# Interface mutations in an antibody Fv designed against a DUF306 domain-containing protein

The Fv covers a surface of its target, a DUF306 domain-containing protein, formed by several strands and their adjoining loops. Acidic, basic and uncharged polar side chains lie there alongside nonpolar ones.

Target sequence: MNRAFAVVFAGLLAQPAAASEIHLDCERSNQTARVDVDTDRKFLQIMWSEGVAEEYTQGDSYISGPDKSGRKEKVVYVMSMEKSLVTFGTDRLCMEDGAAKCSEQHLRNTLDVGRGELRYNNGDEIAVLACRPAPPGRRF

Starting Fv: VH: EVQLVESGGGLVQPGGSLRLSCAASGFNLRDSSMNWVRQAPGKGLEWVSWISNSGGTIYYADSVKGRFTISRDNAKNSLSLQMNSLRDEDTAVYYCAREFIGPRIKVLAVWGQGTTVTVSS VL: DIQMTQSPSSVSASVGDRVTITCRASQGINSNLAWYQQKPGKAPKFLIYAATSLATGVPSRFSGSGSGTDFTLTISSLQPEDFATYYCLQYSSSSLTFGGGTKVEIK

All structures and binding changes here are computed, not measured. Numbering is sequential along each chain, and Fv residues are labelled heavy or light. Each variant is built on and compared with the template, the best design up to that point.

## Heavy F100K and light Y49V

Heavy Phe100 in CDR-H3 rests against target Glu50, while light framework Tyr49 contacts target Val52 and hydrogen-bonds to the backbone of target Ala53. The predicted outcome of F100K with Y49V is a loss of target engagement, and the template stands. No reliable complex emerges. Removing either aromatic ring could cost packing, but their effects are not separated.

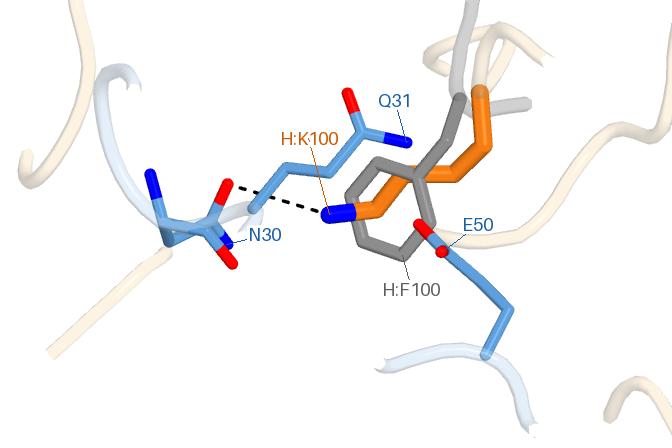
Heavy F100K, with the old side chain gray, the new one orange, and target Asn30, Gln31 and Glu50 blue. Throughout, dashed lines are the polar contacts of just the one model drawn; the text follows the consensus of the predictions, so the two can differ.

## Heavy F27L, I101W and G102H

Heavy Phe27 in CDR-H1 contacts target Asn30. In CDR-H3, heavy Ile101 grazes target Trp48, Asn122 and nearby residues, and heavy Gly102 just reaches target Tyr120 and Asn122. With F27L, I101W and G102H, predicted binding improves, and this variant becomes the template.

Heavy Leu27 keeps the contact with target Asn30, and heavy Trp101 lies across target Tyr120, Asn122, Glu125 and Ala127. Heavy His102 packs against and hydrogen-bonds to target Glu54 and Tyr120, while heavy Pro103 now meets target Leu107. Closer CDR-H3 contact probably helps, although this comparison isolates no single mutation.

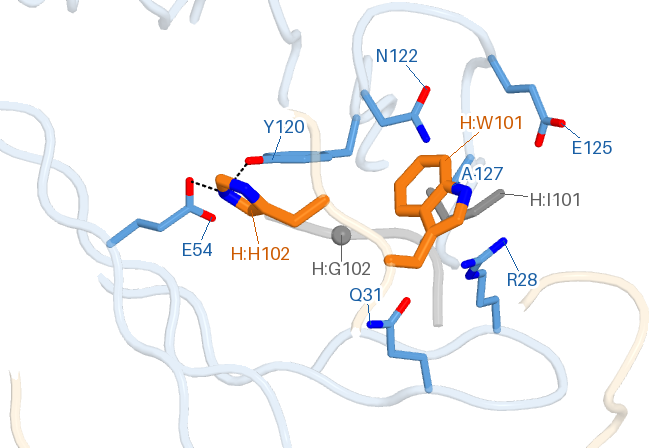
Heavy I101W and G102H among target residues including Glu54, Tyr120, Asn122 and Glu125.

## Heavy R98Y and light A55T

Heavy Arg98 in CDR-H3 forms a salt bridge with target Glu50, and light Ala55 in CDR-L2 brushes target Gly51. The computed binding outlook for R98Y with A55T is strongly negative, so neither is kept. The Fv cannot be placed with confidence, possibly because neutral tyrosine cannot replace the charge pair.

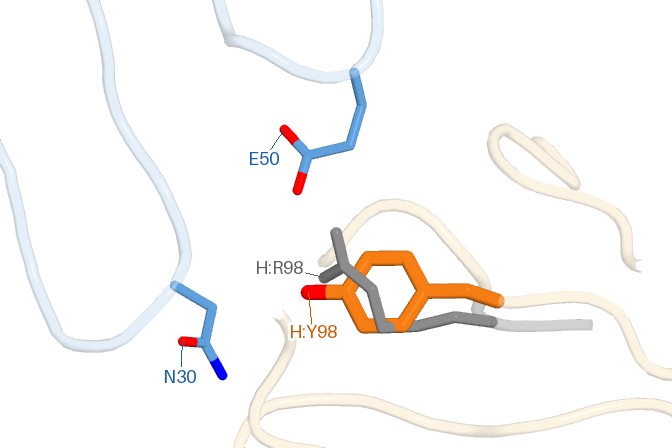
Heavy R98Y beside target Asn30 and Glu50.

## Heavy W101Y and I105W

Heavy Trp101 covers the patch around target Tyr120, and heavy Ile105, also in CDR-H3, contacts target Val52. The W101Y and I105W variant greatly reduces predicted binding and is set aside. Its binding mode is uncertain, so crowding by the new tryptophan is only a possibility.

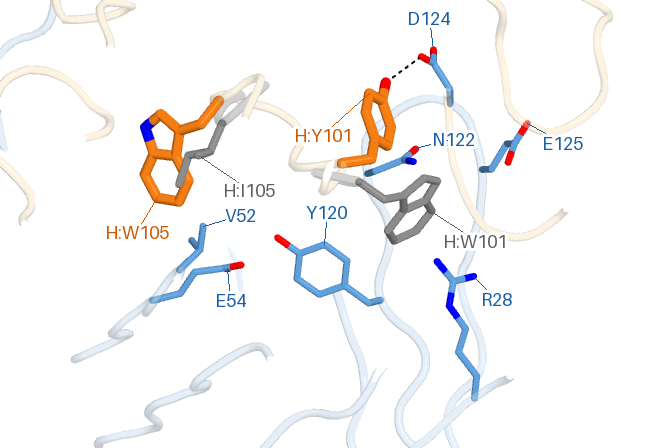
Heavy W101Y and I105W near target Val52, Glu54, Tyr120 and Asn122.

## Heavy L27F

L27F returns phenylalanine to the site where heavy Leu27 contacts target Asn30. Computationally, this variant binds comparably to the template, which stays in place. The ring makes the same contact, and heavy Asn28 gains a hydrogen bond to target Ser29. Either hydrophobic side chain appears adequate here.

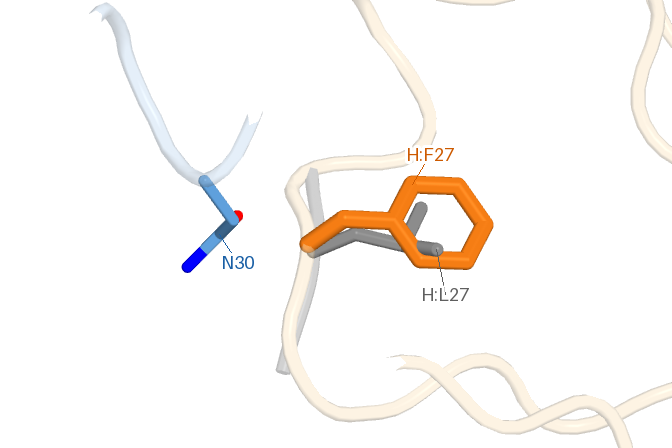
Heavy L27F beside target Asn30.

## Heavy L27F and W101I

Here L27F, next to target Asn30, accompanies W101I, which removes the indole lying over target Tyr120, Asn122, Glu125 and Ala127. The predicted outcome is improved engagement, and both mutations enter the template.

Heavy Phe27 now contacts target Ser29, and heavy Ile101 settles against target Trp48 and Tyr120. Heavy His102 loses its hydrogen bond to that tyrosine. Because L27F alone is neutral, W101I probably supplies the gain, perhaps through a better fit against the aromatic pair. This template differs from the start only by heavy G102H, which implies that the histidine is itself favorable.

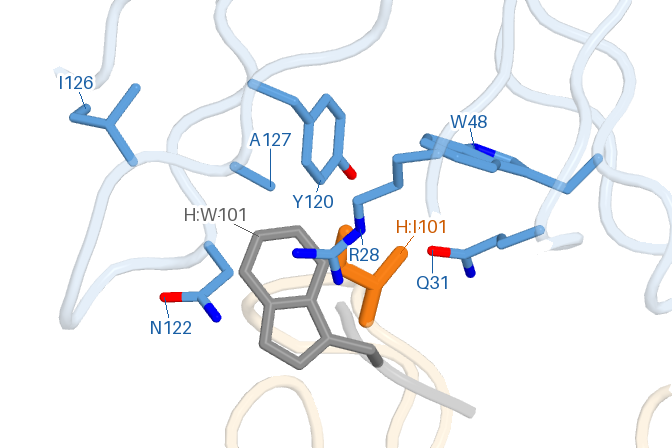
Heavy W101I near target Gln31, Trp48, Tyr120 and Asn122.

## Heavy S32Y and E99K

Neither heavy Ser32 in CDR-H1 nor heavy Glu99 in CDR-H3 touches the target consistently. With S32Y and E99K, modelled binding improves, and both are carried forward.

Heavy Tyr32 reaches target Arg28 and Gln31 and hydrogen-bonds to the backbone of target Ser29, whereas heavy Lys99 makes no lasting contact. The ring may fill unused space, and the charge reversal may suit the site's acidic residues, but neither effect is tested alone.

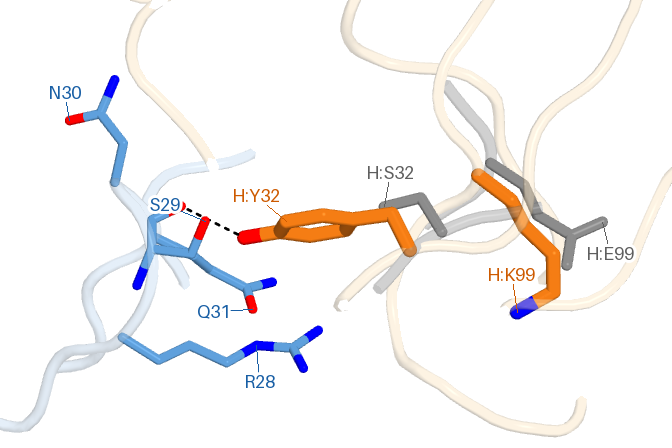
Heavy S32Y and E99K with target Arg28, Ser29, Asn30 and Gln31.

## Heavy G26K and F100Y

The backbone of heavy Gly26 in CDR-H1 hydrogen-bonds to target Asn30, and heavy Phe100 now nestles among target Trp48, Glu50 and Val52. The predicted binding outlook for G26K with F100Y is much poorer, leaving the template unchanged.

The Fv shifts: heavy Lys26 only skims target Asn30, heavy Tyr100 retains just target Glu50, and heavy Tyr32 loses its packing. An added hydroxyl may be hard to accommodate, or CDR-H1 may need the flexibility of glycine.

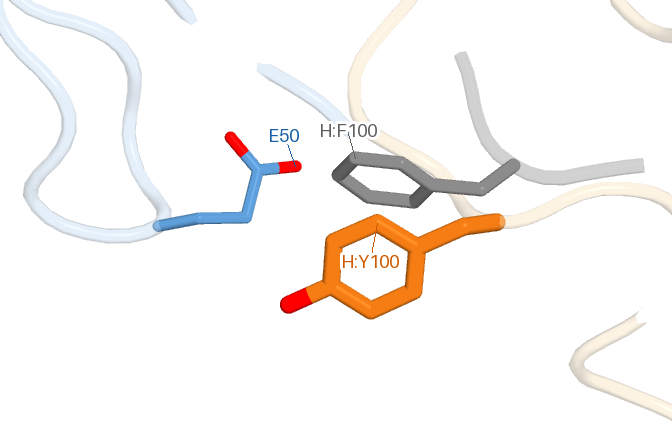
Heavy F100Y beside target Glu50, with the template laid onto the variant's pose.

## Heavy I105F and light N30D

Heavy Ile105 now only grazes target Val52, while light Asn30 in CDR-L1 hydrogen-bonds to the backbone of target Gly65. The I105F and N30D variant sharply reduces predicted binding and is dropped.

Heavy Phe105 contacts target Val52, and light Asp30 forms a hydrogen bond with target Ser64 and a salt bridge with target Arg92. However, the Fv moves, separating heavy Phe100 from target Trp48 and heavy Ile101 from target Tyr120. That lost packing plausibly outweighs the new contacts.

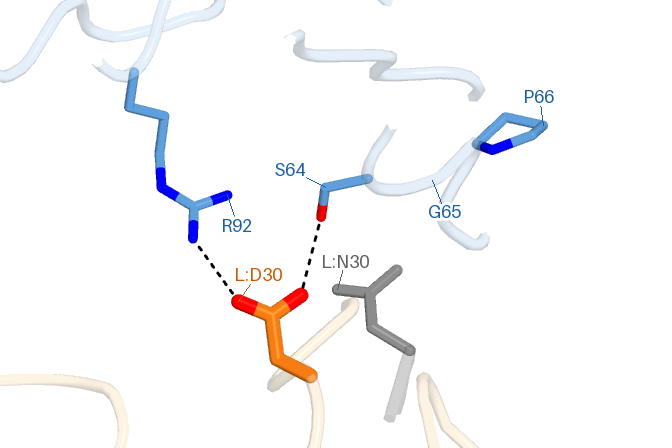
Light N30D with target Ser64, Gly65, Pro66 and Arg92.

## Heavy H102R

Heavy His102 lies against target Glu54 and hydrogen-bonds to it. Computationally, the Fv carrying H102R binds far less favorably than the template, which is retained. No dependable pose is obtained. Although arginine could complement glutamate, its length may not suit a site that accommodates a compact ring.

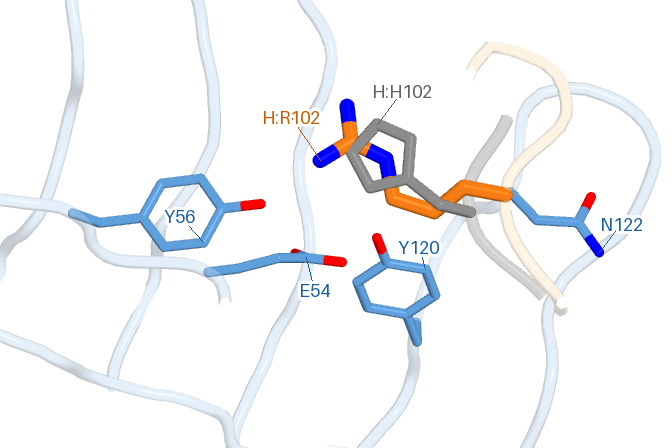
Heavy H102R with target Glu54, Tyr56, Tyr120 and Asn122.

## Heavy D31Y and I105K

Heavy Asp31 in CDR-H1 hydrogen-bonds to target Ser29 and, through its backbone, to target Arg28. Heavy Ile105 brushes target Val52. The predicted outcome of D31Y with I105K is a large loss of engagement, and neither is adopted. The complex is poorly defined, and both disrupted hydrogen bonding and a new charge beside valine are plausible causes.

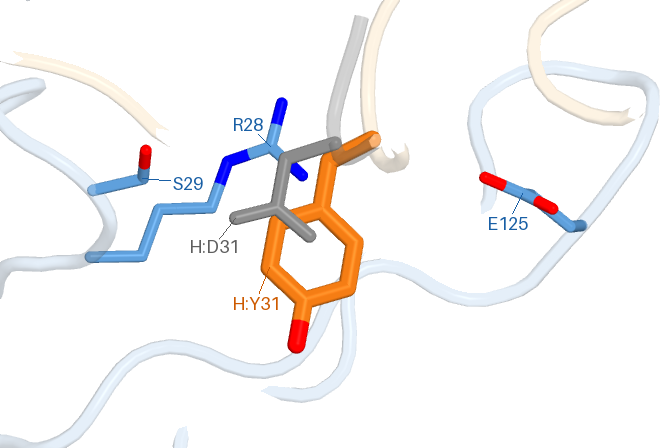
Heavy D31Y near target Arg28, Ser29 and Glu125, with the variant laid onto the template's pose.

## Light A55Q

Light Ala55 sits against target Gly51 in this template. With A55Q, modelled binding deteriorates severely, so alanine stays. Light Gln55 finds no stable partner, and the Fv is displaced, gaining some contacts but parting heavy Tyr32 from target Gln31 and heavy Asn53 from target Glu125. The close approach of CDR-L2 probably leaves little room beyond a methyl group, consistent with the variant containing light A55T.

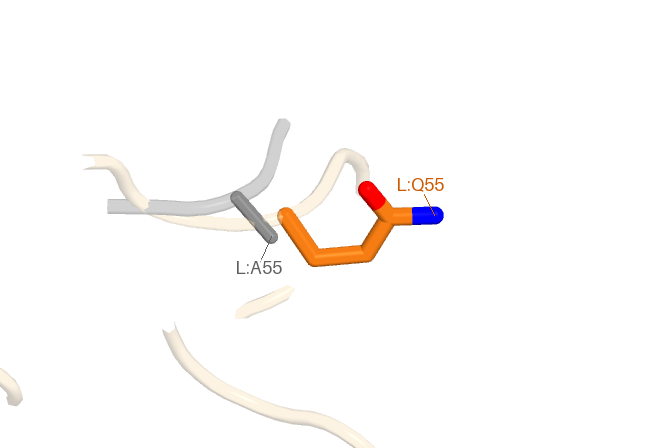
Light A55Q, with the template laid onto the variant's pose and no target residue near enough to draw.

## Heavy Y32N and F100Y

Heavy Tyr32 engages target Arg28, Ser29 and Gln31, and heavy Phe100 contacts target Trp48, Glu50 and Val52. The computed binding outlook for Y32N with F100Y is strongly negative, and the template stands. No convincing arrangement is found. Both variants containing F100Y fare badly, which casts suspicion on the hydroxyl, but each carries a second mutation.

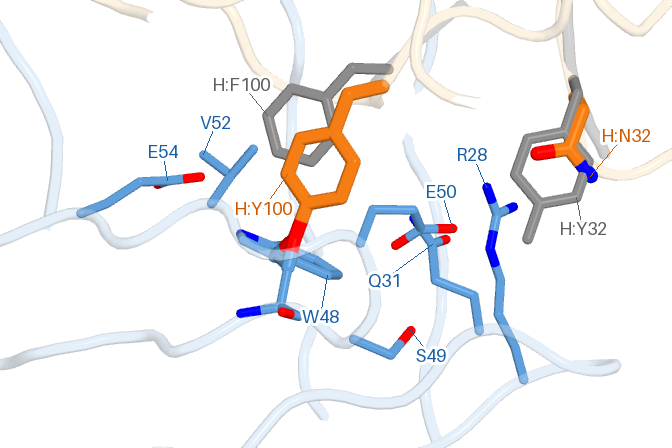
Heavy Y32N and F100Y near target Arg28, Gln31, Trp48, Glu50 and Val52.

## Heavy F27T and H102V

Heavy Phe27 makes only marginal contact with target Ser29 and Asn30, while heavy His102 hydrogen-bonds to target Glu54. The F27T and H102V variant greatly lowers predicted binding and is not retained. Its placement is unresolved. Valine cannot supply the histidine's hydrogen bond, and threonine may support CDR-H1 less well than a larger hydrophobic residue.

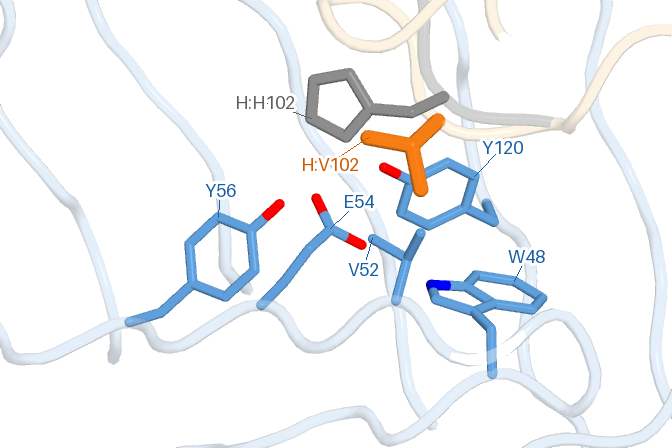
Heavy H102V with target Trp48, Val52, Glu54, Tyr56 and Tyr120.

## Heavy A109V

Heavy Ala109, near the end of CDR-H3, contacts target Glu50. Computationally, the Fv carrying A109V binds more favorably than the template and replaces it. Heavy Val109 meets the same glutamate, while target Asn30 gains packing from heavy Phe27 and a hydrogen bond from heavy Arg98. The modest extra bulk may fill space at the loop's base and steady its neighbors.

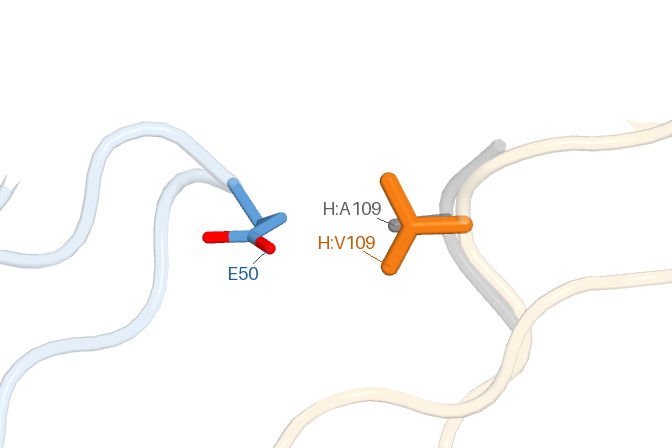
Heavy A109V beside target Glu50.

## Heavy I101L and light Y49H

Heavy Ile101 contacts target Gln31, Trp48 and Tyr120, and light Tyr49 engages target Val52 and the backbone of target Ala53. The predicted outcome of I101L with Y49H is a large loss of engagement, and both are discarded.

Heavy Leu101 exchanges target Gln31 for Asn122, and light His49 preserves the tyrosine's contacts. Heavy Arg98 loses its hydrogen bond to target Asn30, but CDR-H1 gains polar contacts. These changes do not explain so large a decline.

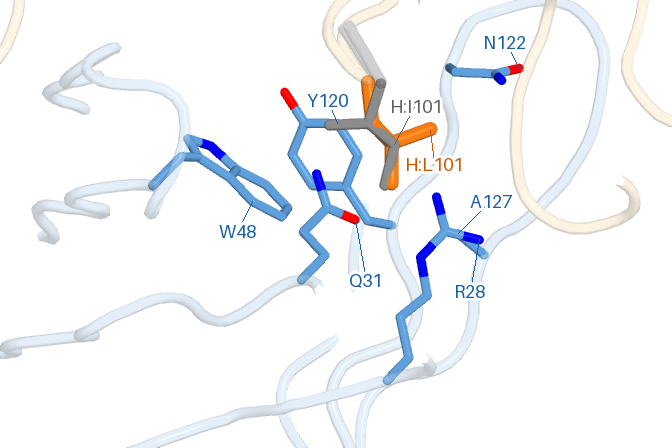
Heavy I101L near target Gln31, Trp48, Tyr120 and Asn122.

## Heavy I101R

I101R replaces the heavy-chain isoleucine lying against target Gln31, Trp48 and Tyr120. Relative to the template, predicted binding deteriorates steeply, and isoleucine is kept. No trustworthy complex results, perhaps because a long, charged side chain fits this largely aromatic patch poorly.

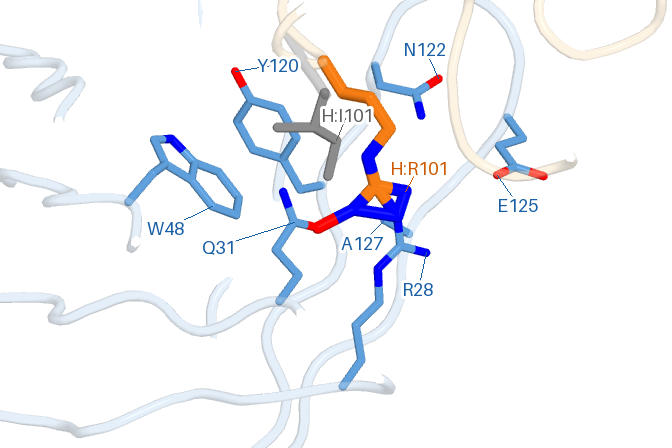
Heavy I101R near target Arg28, Gln31, Trp48 and Tyr120.

## The resulting Fv and the target's preferences

The best design is the heavy A109V variant, which also carries heavy S32Y, E99K and G102H. Its interface is confidently modelled, and its predicted binding is far better than that of the starting Fv.

Final Fv: VH: EVQLVESGGGLVQPGGSLRLSCAASGFNLRDYSMNWVRQAPGKGLEWVSWISNSGGTIYYADSVKGRFTISRDNAKNSLSLQMNSLRDEDTAVYYCARKFIHPRIKVLVVWGQGTTVTVSS VL: DIQMTQSPSSVSASVGDRVTITCRASQGINSNLAWYQQKPGKAPKFLIYAATSLATGVPSRFSGSGSGTDFTLTISSLQPEDFATYYCLQYSSSSLTFGGGTKVEIK

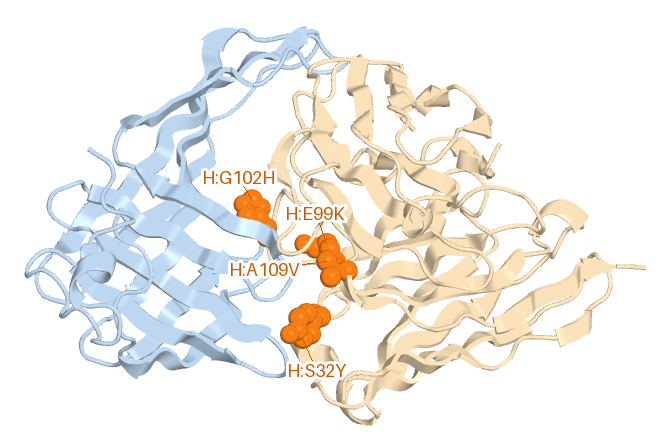
The final complex, with the target pale blue, the Fv pale orange and side chains that differ from the start as orange spheres.

The predictions favor an interface centered on CDR-H3. Nonpolar heavy Phe100 and Ile101 cover target Trp48, Val52 and Tyr120, and heavy His102 offers target Glu54 a compact hydrogen-bonding ring. Target Glu50 is met by the positive charge of heavy Arg98 and the small, branched heavy Val109.

Along target Arg28 to Gln31, the favored designs present phenylalanine or leucine at heavy position 27, together with heavy Asp31 and Tyr32, although the tyrosine's benefit is not separated from that of heavy Lys99. Light Phe46, Tyr49 and Thr56 cover target Gly51 to Ala53, with a small residue preferred at light position 55.

The clearest changes to avoid are arginine at heavy position 101 or 102 and glutamine at light position 55. Heavy F100Y and aromatic or charged replacements of heavy Ile105 also look unfavorable, though only in paired mutations. Overall, the predictions favor preserving the central packing over adding contacts that come with a shifted Fv.